Shaping a nanobody against a Chloroflexota response regulator

A phenylalanine on a loop is the lone aromatic residue of our site on the target, a response regulator from a Chloroflexota bacterium. Nearby runs a helix that mixes nonpolar side chains with negatively charged aspartates.

The target sequence is: METSAQARKVVLVVEDDEAIGQLIADAISDEPGYCAIHVAAPAAAIEATKHVTPDVMVVDVRLPGMSGFELYDRLKRDPRTSKVPVLFETASGAEALSEFRRRGIATYIKKPFDLNVVVAYVKRLASGPSAGSPLASARPRRA

The binder is a nanobody, which starts as: QVQLQESGGGLVQPGGSLRLSCAASGTTLRSRILGWYRQAPGKERELVASIGKRGGTMYAESVEGRFTISRDNVKNTLYLQMNSLKPEDTAMYYCRDYKTKSWGQGTQVTVSS

Backbone model:
């Protein structure tokens, strides 16, 4: 039942691996009241935000041309997107953790991930207060 | 109610191949996001591979390039093709819809050292 009479949460998935991006988008769109847009590059993500302000973004740390951290920093400077919550996905390890700590980011998951964990984080971010409230119960490595 | 039944496990030598099957009853697999998981004795279950509605896939790093997840919508069956098997792949293998919280009986894969 795809009726537009109910407000849907829009989730922008930024993931350069088409297979993984489609999988995440499928899982999010499977959730009632949600729709996902998958883009494969940071430039496409920036372009998409000119047309819609997503309720949540899911951002891969490693992206071609501009890292997920650089994309995040760019979005934080734009008033239209500065309050959009972001869930990061990362393949590793010590360098990413340092960058998360420097920015005060607590909402990330490590690949490979259980998709119901991704959906649960997205739902929490979409229904919680905007970026002004820390996610005290966030569990970066747990379902 | 959906029921998923794993089969195709067995004993194989290192470097060998097996194809696991996951047959569905009570639903079609076409509309589902599915995965293969494995659990070795004394270890936590781990995701091995996932496949989405539109064919997008994700693999654990330890199996990428060696394992292939696929779905046959005509036969209503999920597959895991396992090539270049290693002793570390020895485990009970389970298929599951990503939303389901219960597990089936699984199928044992044993790779002799």
């Amino acid at each position: 039942m795809e009726t537009s009479a109910q407000a849907r949460k829009v989730v922008l998935v930024v993931e350069d691996d088409e297979a993984i991006g489609q999988l995440i988008a499928d899982a999010i769109s499977d959730e009632p009241g949600y729709c996902a847009i998958h883009v494969a590059a940071p430039a496409a993500a920036i372009e998409a935000t000119k047309h819609v302000t997503p309720d949540v973004m899911v951002v891969d740390v490693r992206l071609p041309g501009m890292s997920g951290f650089e994309l995040y920093d760019r979005l934080k400077r734009d008033p239209r997107t500065s309050k959009v919550p972001v869930l990061f996905e990362t393949a590793s390890g010590a360098e990413a953790l340092s960058e998360f700590r420097r920015r005060g980011i607590a909402t990330y998951i490590k690949k490979p991930f259980d998709l119901n964990v991704v959906v649960a984080y997205v739902k929490r971010l979409a229904s919680g207060p905007s970026a002004g409230s820390p996610l005290a119960s966030a569990r970066p490595r747990r379902a | 109610q959906v029921q998923l039944q794993e089969s195709g496990g067995g004993l194989v030598q290192p470097g060998g191949s097996l194809r696991l099957s996951c047959a569905a009853s009570g639903t079609t697999l076409r509309s589902r996001i599915l995965g293969w998981y494995r659990q070795a004795p004394g270890k936590e279950r781990e995701l091995v591979a996932s496949i989405g509605k539109r064919g997008g896939t994700m693999y654990a790093e330890s199996v990428e390039g060696r394992f292939t997840i696929s779905r046959d919508n005509v036969k209503n069956t999920l597959y895991l093709q396992m090539n270049s098997l290693k002793p570390e792949d020895t485990a009970m293998y389970y298929c599951r819809d990503y939303k389901t919280k219960s597990w089936g009986q699984g199928t044992q894969v044993t790779v002799s050292s």

Numbering is sequential along each chain and follows no antibody scheme. The binder's CDR1 and CDR2 loops meet the target helix around L23, D26, A27 and D30. CDR2 also reaches that phenylalanine, target F113, while CDR3 spans from the helix to target D114, L115 and N116. All structures and outcomes here come from computational predictions assessed at the interface, and none is measured. Each step changes the template, meaning the best design so far.

1. Binder G52 in CDR2 grazes target L23 and D26, while binder R54 holds D26 through a salt bridge and a backbone hydrogen bond. Does G52I/R54L make the nanobody a weaker predicted binder? Yes, far weaker. The variant cannot be placed reliably on the target, so there are no new contacts to read. Isoleucine may crowd a spot where glycine fits, and leucine cannot form the salt bridge, but the effects cannot be separated.

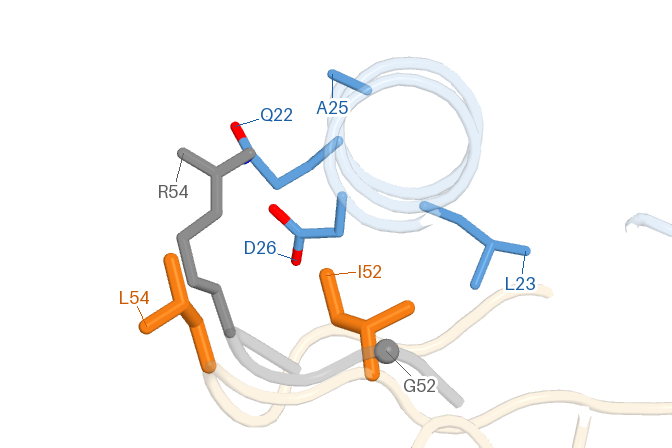
G52I/R54L near target Q22, L23, A25 and D26, with old side chains in gray, new ones in orange and target residues in blue. Dashes in these pictures mark polar contacts in a single prediction; the text goes by what most predictions agree on, which may be fewer bonds.

2. In CDR3, binder Y98 rests against target A27, L115 and N116 and hydrogen-bonds with A27, D30 and N116. Its neighbor K99 forms a salt bridge with target D30. Where does Y98F/K99R land relative to the template? About on par in the prediction, so the template stays. F98 keeps the packing but loses the hydrogen bonds, while R99 pairs with target D30 and E31 and bonds to the backbone of D30. The ring alone may suffice here, or the arginine's gains may offset a loss.

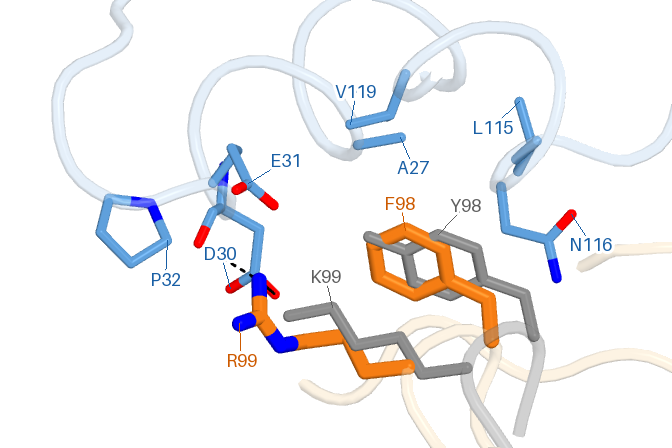
Y98F/K99R among target residues including A27, D30, E31, L115 and N116.

3. Now take K99R alone, replacing the binder lysine that pairs with target D30. Is predicted binding up, down or flat? Flat, and the change is not kept. R99 makes the same salt bridge, which suggests that either positive side chain can serve this aspartate.

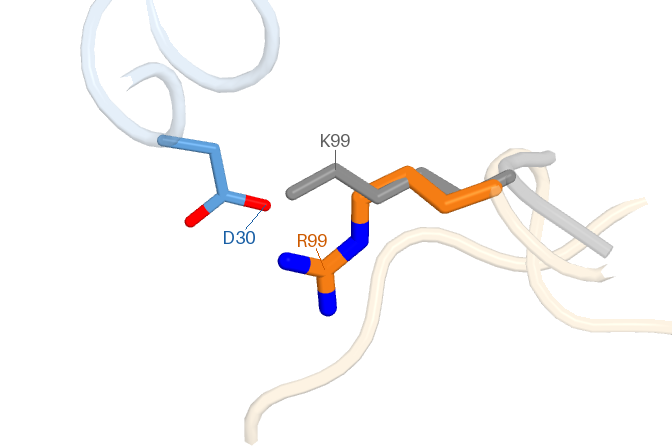
K99R beside target D30.

4. Y98H puts a smaller, more polar ring in place of the binder tyrosine that contacts target A27, D30, L115 and N116. Does it weaken predicted binding? Yes, greatly. No dependable bound arrangement emerges. Since phenylalanine is tolerated in step 2, a likely explanation is that histidine offers too little nonpolar surface to target A27 and L115.

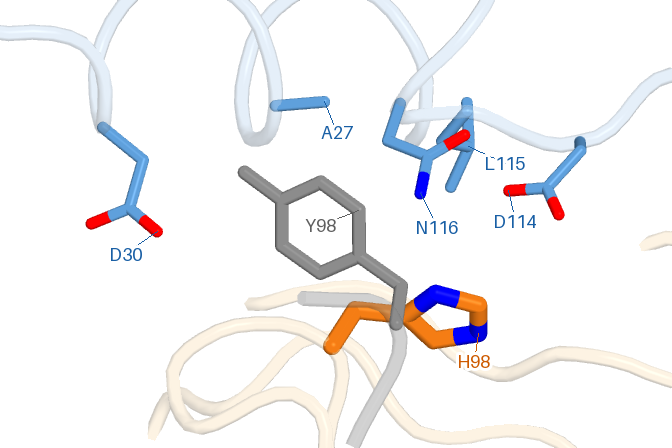
Y98H laid onto the template's pose, with target A27, D30, D114, L115 and N116.

5. Back in CDR2, binder R54 pairs with target D26, and binder Y59 only brushes target P112. Where does R54Y/Y59L fall against the template? Below it, by prediction. Y54 leans on D26 without the salt bridge or backbone hydrogen bond, and L59 makes no lasting contact. The lost polar bonds are a plausible cause, though the change at 59 may contribute.

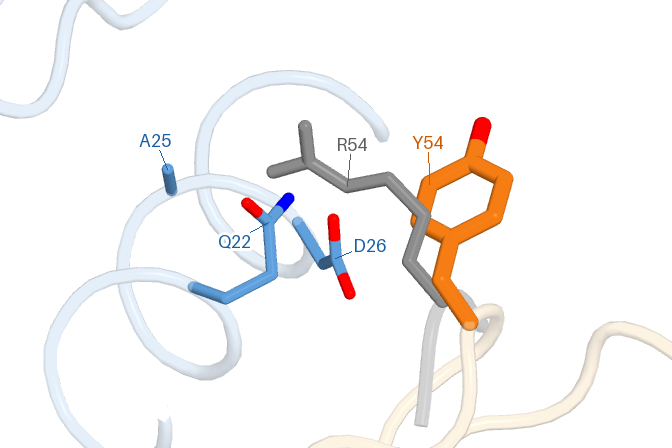
R54Y beside target Q22, A25 and D26.

6. Binder I33 in CDR1 sits against target D26 and A27, and binder M58 in CDR2 covers target I20, L23, P112 and F113. Up, down or flat: predicted binding after I33W/M58V? Far down. The model finds no convincing placement. Tryptophan may be too bulky against the helix, valine may be too short to reach the nonpolar patch, or both.

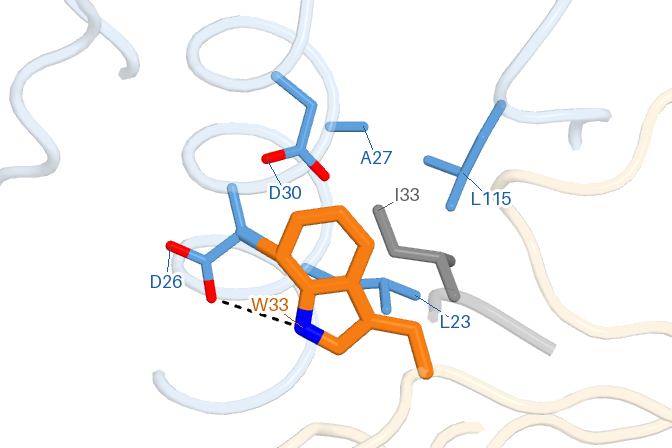
I33W with target L23, D26, A27, D30 and L115.

7. Binder K53 and R54 in CDR2 form salt bridges with target D30 and D26, respectively, and both bond to D26 through their backbones. Does K53F/R54H make a weaker predicted binder? No, a stronger one, and it becomes the template. The backbone bonds survive, F53 lies against D26 and D30, and H54 contacts target Q22 and D26, adding a side-chain hydrogen bond to the latter. Binder T57 also gains a backbone-to-backbone bond with target A19. Close packing and hydrogen bonding apparently outweigh the salt bridges, which often contribute little when exposed to water. The credit belongs to the pair.

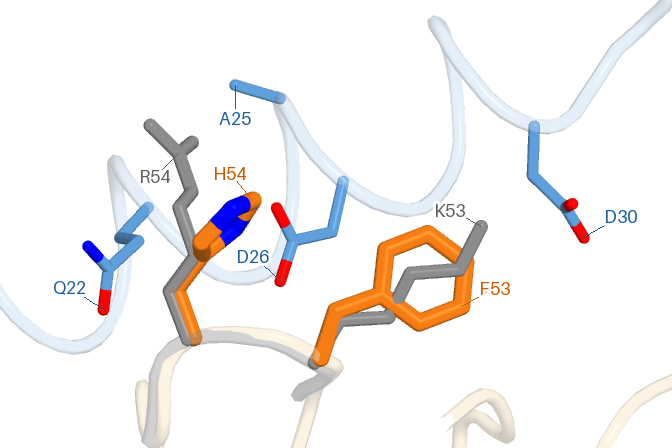
K53F/R54H with target Q22, A25, D26 and D30.

8. Binder M58 covers the patch around target L23 and F113, whereas binder K101 in CDR3 has no regular partner on the target. Where does M58Q/K101Y land relative to the template? Above it in the prediction, so both changes carry forward. Q58 gives up target I20 but still packs with L23, P112 and F113, and it hydrogen-bonds to the F113 backbone. Y101 skims target N116, and binder framework residue L47 now meets P112. Glutamine plausibly helps by pairing a methionine-like reach with a polar tip, although neither change is tested alone.

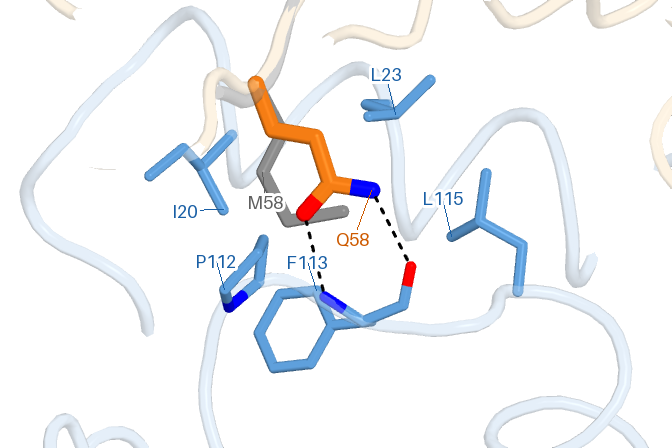
M58Q with target I20, L23, P112, F113 and L115.

9. Binder H54 engages target Q22 and D26, while binder Y98 lies against target L115 and N116 and bonds with D30 and N116. Is computed binding up, down or flat after H54N/Y98S? Sharply down. N54 preserves the hydrogen bonds to D26 but lets go of Q22, and S98 retains only a faint touch on N116. The contacts point to the missing ring at 98 as the larger loss, without proving it.

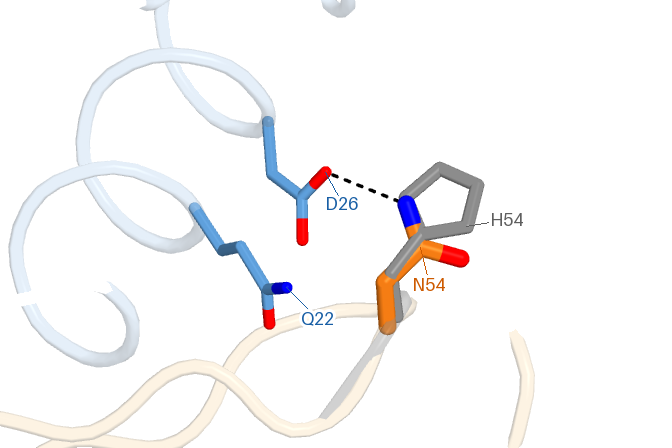
H54N beside target Q22 and D26.

10. Y98L/Y101L replaces the same binder tyrosine over target L115 and N116, along with the one that skims N116. Is the result a weaker predicted binder? Yes, weaker. L98 keeps the packing and the backbone bond to N116 but cannot hydrogen-bond to target D30, and L101 has no consistent contact. Leucine seems to be only a partial substitute for tyrosine at one or both positions.

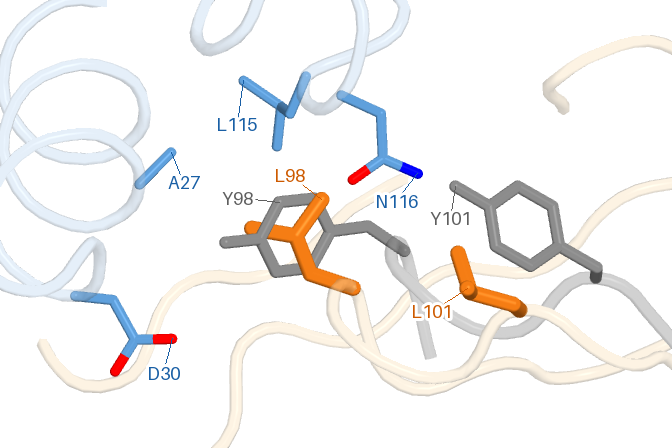
Y98L/Y101L with target A27, D30, L115 and N116.

11. Binder G56 in CDR2 lightly touches target A19, Q22 and L23. Where does G56A stand against the template? Far below it, as modelled. The alanine presses against A19 and Q22, and binder R96 gains a salt bridge with target D114. However, binder T57 loses its backbone bond to A19, and binder S50 comes away from L23. Even a methyl group may wedge the loop off the helix, or disfavor a backbone shape that glycine allows.

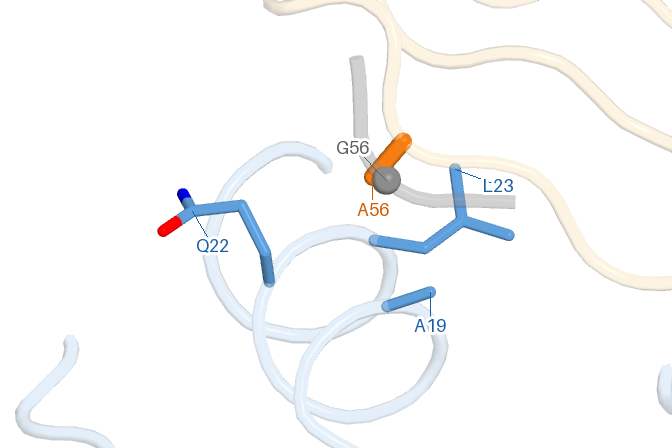
G56A beside target A19, Q22 and L23.

12. S50A removes the hydroxyl from the binder's CDR2 serine that sits against target L23. Does predicted binding go up, go down or stay flat? Down. A50 hardly reaches L23, binder Q58 loses its own contact with L23, and binder L47 parts from target P112. The serine probably helps position its neighbors, so a small change spreads across the patch.

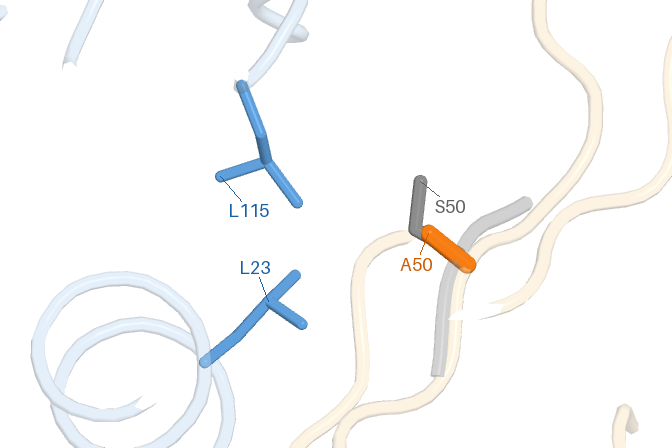
S50A with target L23 and L115.

13. Binder I51 in CDR2 grazes target L23, and binder Y98 bonds to target D30 while resting on L115 and N116. Does I51M/Y98F weaken predicted binding? Yes, by a lot. M51 still only grazes L23. F98 packs with target A27 and L115 and keeps the backbone bond to N116, but the D30 bond goes, as does binder L47's contact with target P112. Because Y98F is tolerated in step 2, the missing hydroxyl is an incomplete explanation. Methionine may disturb CDR2, or this template may depend more on tyrosine; the contacts do not settle it.

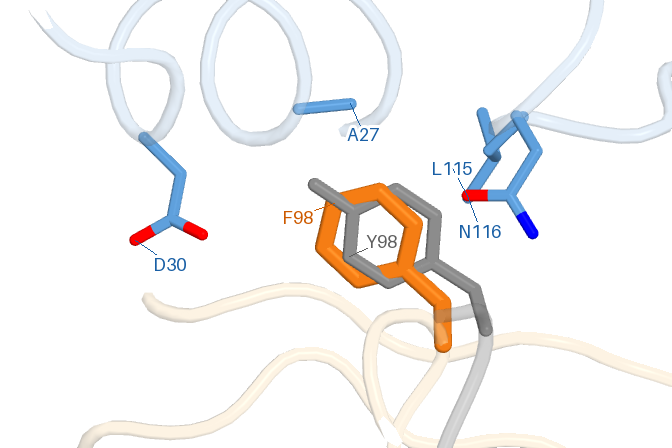
Y98F with target A27, D30, L115 and N116.

14. K99L puts a nonpolar side chain where the binder's CDR3 lysine pairs with target D30. Where does this variant land relative to the template? Far below it in the prediction, with no trustworthy bound structure. Given that arginine is tolerated in step 3, the positive charge probably matters here, even though binder positions 53 and 54 can do without theirs.

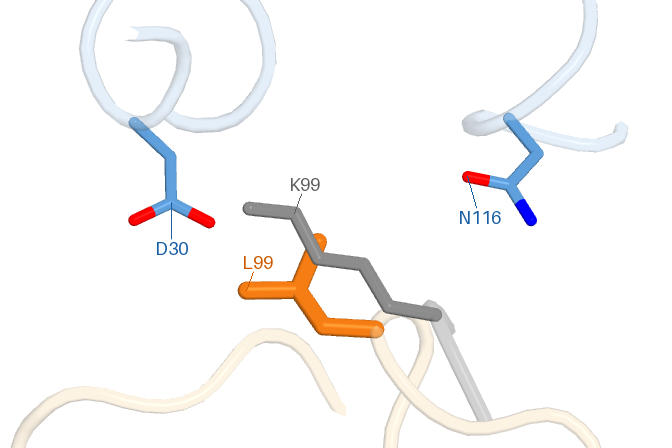
K99L laid onto the template's pose, with target D30 and N116.

15. Binder I33 rests on target D26 and A27, and I33L keeps its size while moving the branch point outward. Up, down or flat: predicted binding after I33L? Up, and this becomes the template. L33 keeps those contacts and also reaches target L115. Elsewhere, binder Y37 gains a hydrogen bond to target D114, binder R96 gains one to target N116, and binder Y101 settles against N116, although Y98 loses its bond to target D30. Leucine's shape seems to let the nanobody sit more snugly around L115.

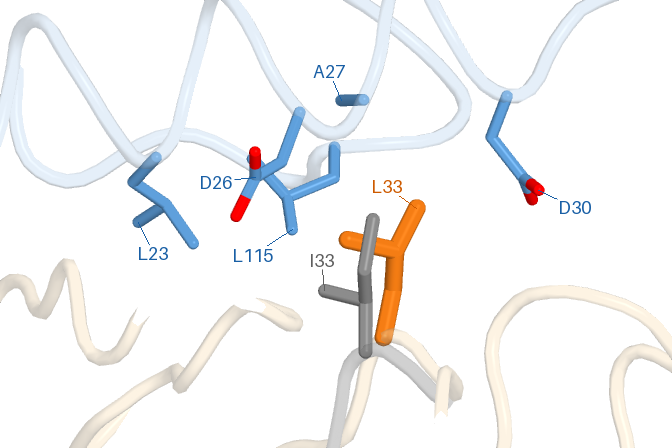
I33L with target L23, D26, A27, D30 and L115.

16. Binder L33 now spans target D26, A27 and L115, and binder Y98 lies against target L115 and N116. Does L33K/Y98T make a weaker predicted binder? Yes, far weaker, and its position on the target is uncertain. Lysine could in principle pair with D26, but it brings a charge close to A27 and L115, while threonine removes the ring. Either could spoil the nonpolar packing.

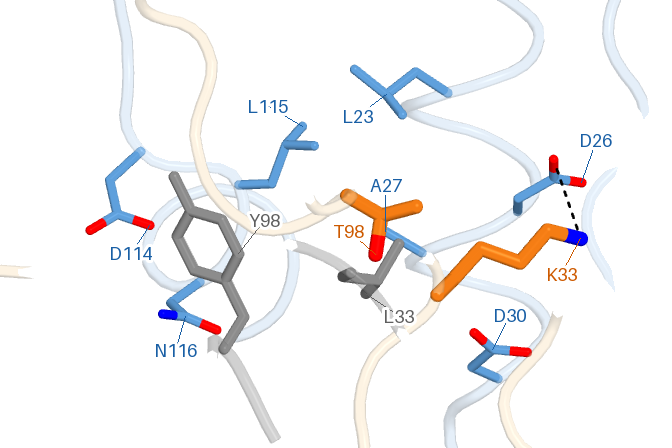
L33K/Y98T among target residues including D26, A27, L115 and N116.

The best design is the template from step 15. It carries I33L/K53F/R54H/M58Q/K101Y, has a confidently modelled interface, and is predicted to bind far better than the start.

Its sequence is: QVQLQESGGGLVQPGGSLRLSCAASGTTLRSRLLGWYRQAPGKERELVASIGFHGGTQYAESVEGRFTISRDNVKNTLYLQMNSLKPEDTAMYYCRDYKTYSWGQGTQVTVSS

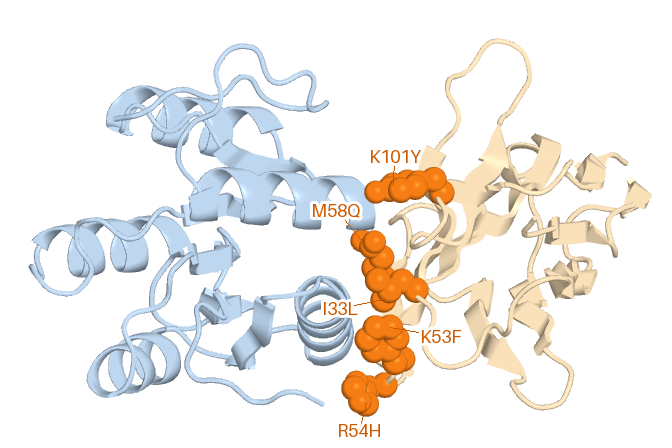
The whole final complex, with the target in pale blue, the binder in pale orange and side chains that differ from the start as orange spheres.

What does this target want from a binder? Along its helix, the predictions favor a close-fitting CDR2 with backbone bonds to target A19 and D26. Binder F53 and H54 together do better than the original positive pair, while G56 and S50 appear to keep the loop seated. At binder 58, the favored design has a long side chain with a polar tip, a glutamine introduced together with Y101, which covers target L23, P112 and F113 and bonds to the backbone there.

Around target L115 and N116, the predictions favor leucine at binder 33 and a large aromatic ring at binder 98, with tyrosine the safest choice. Binder Y37, L47, R96 and Y101 add supporting contacts from target P112 to N116, and binder 99 does best with lysine or arginine. The single changes argue against enlarging G56, trimming S50, putting histidine at 98 or making 99 nonpolar. With less certainty, the paired changes warn against bulk at binder 52, a very large or charged side chain at 33, and short side chains at 58 or 98.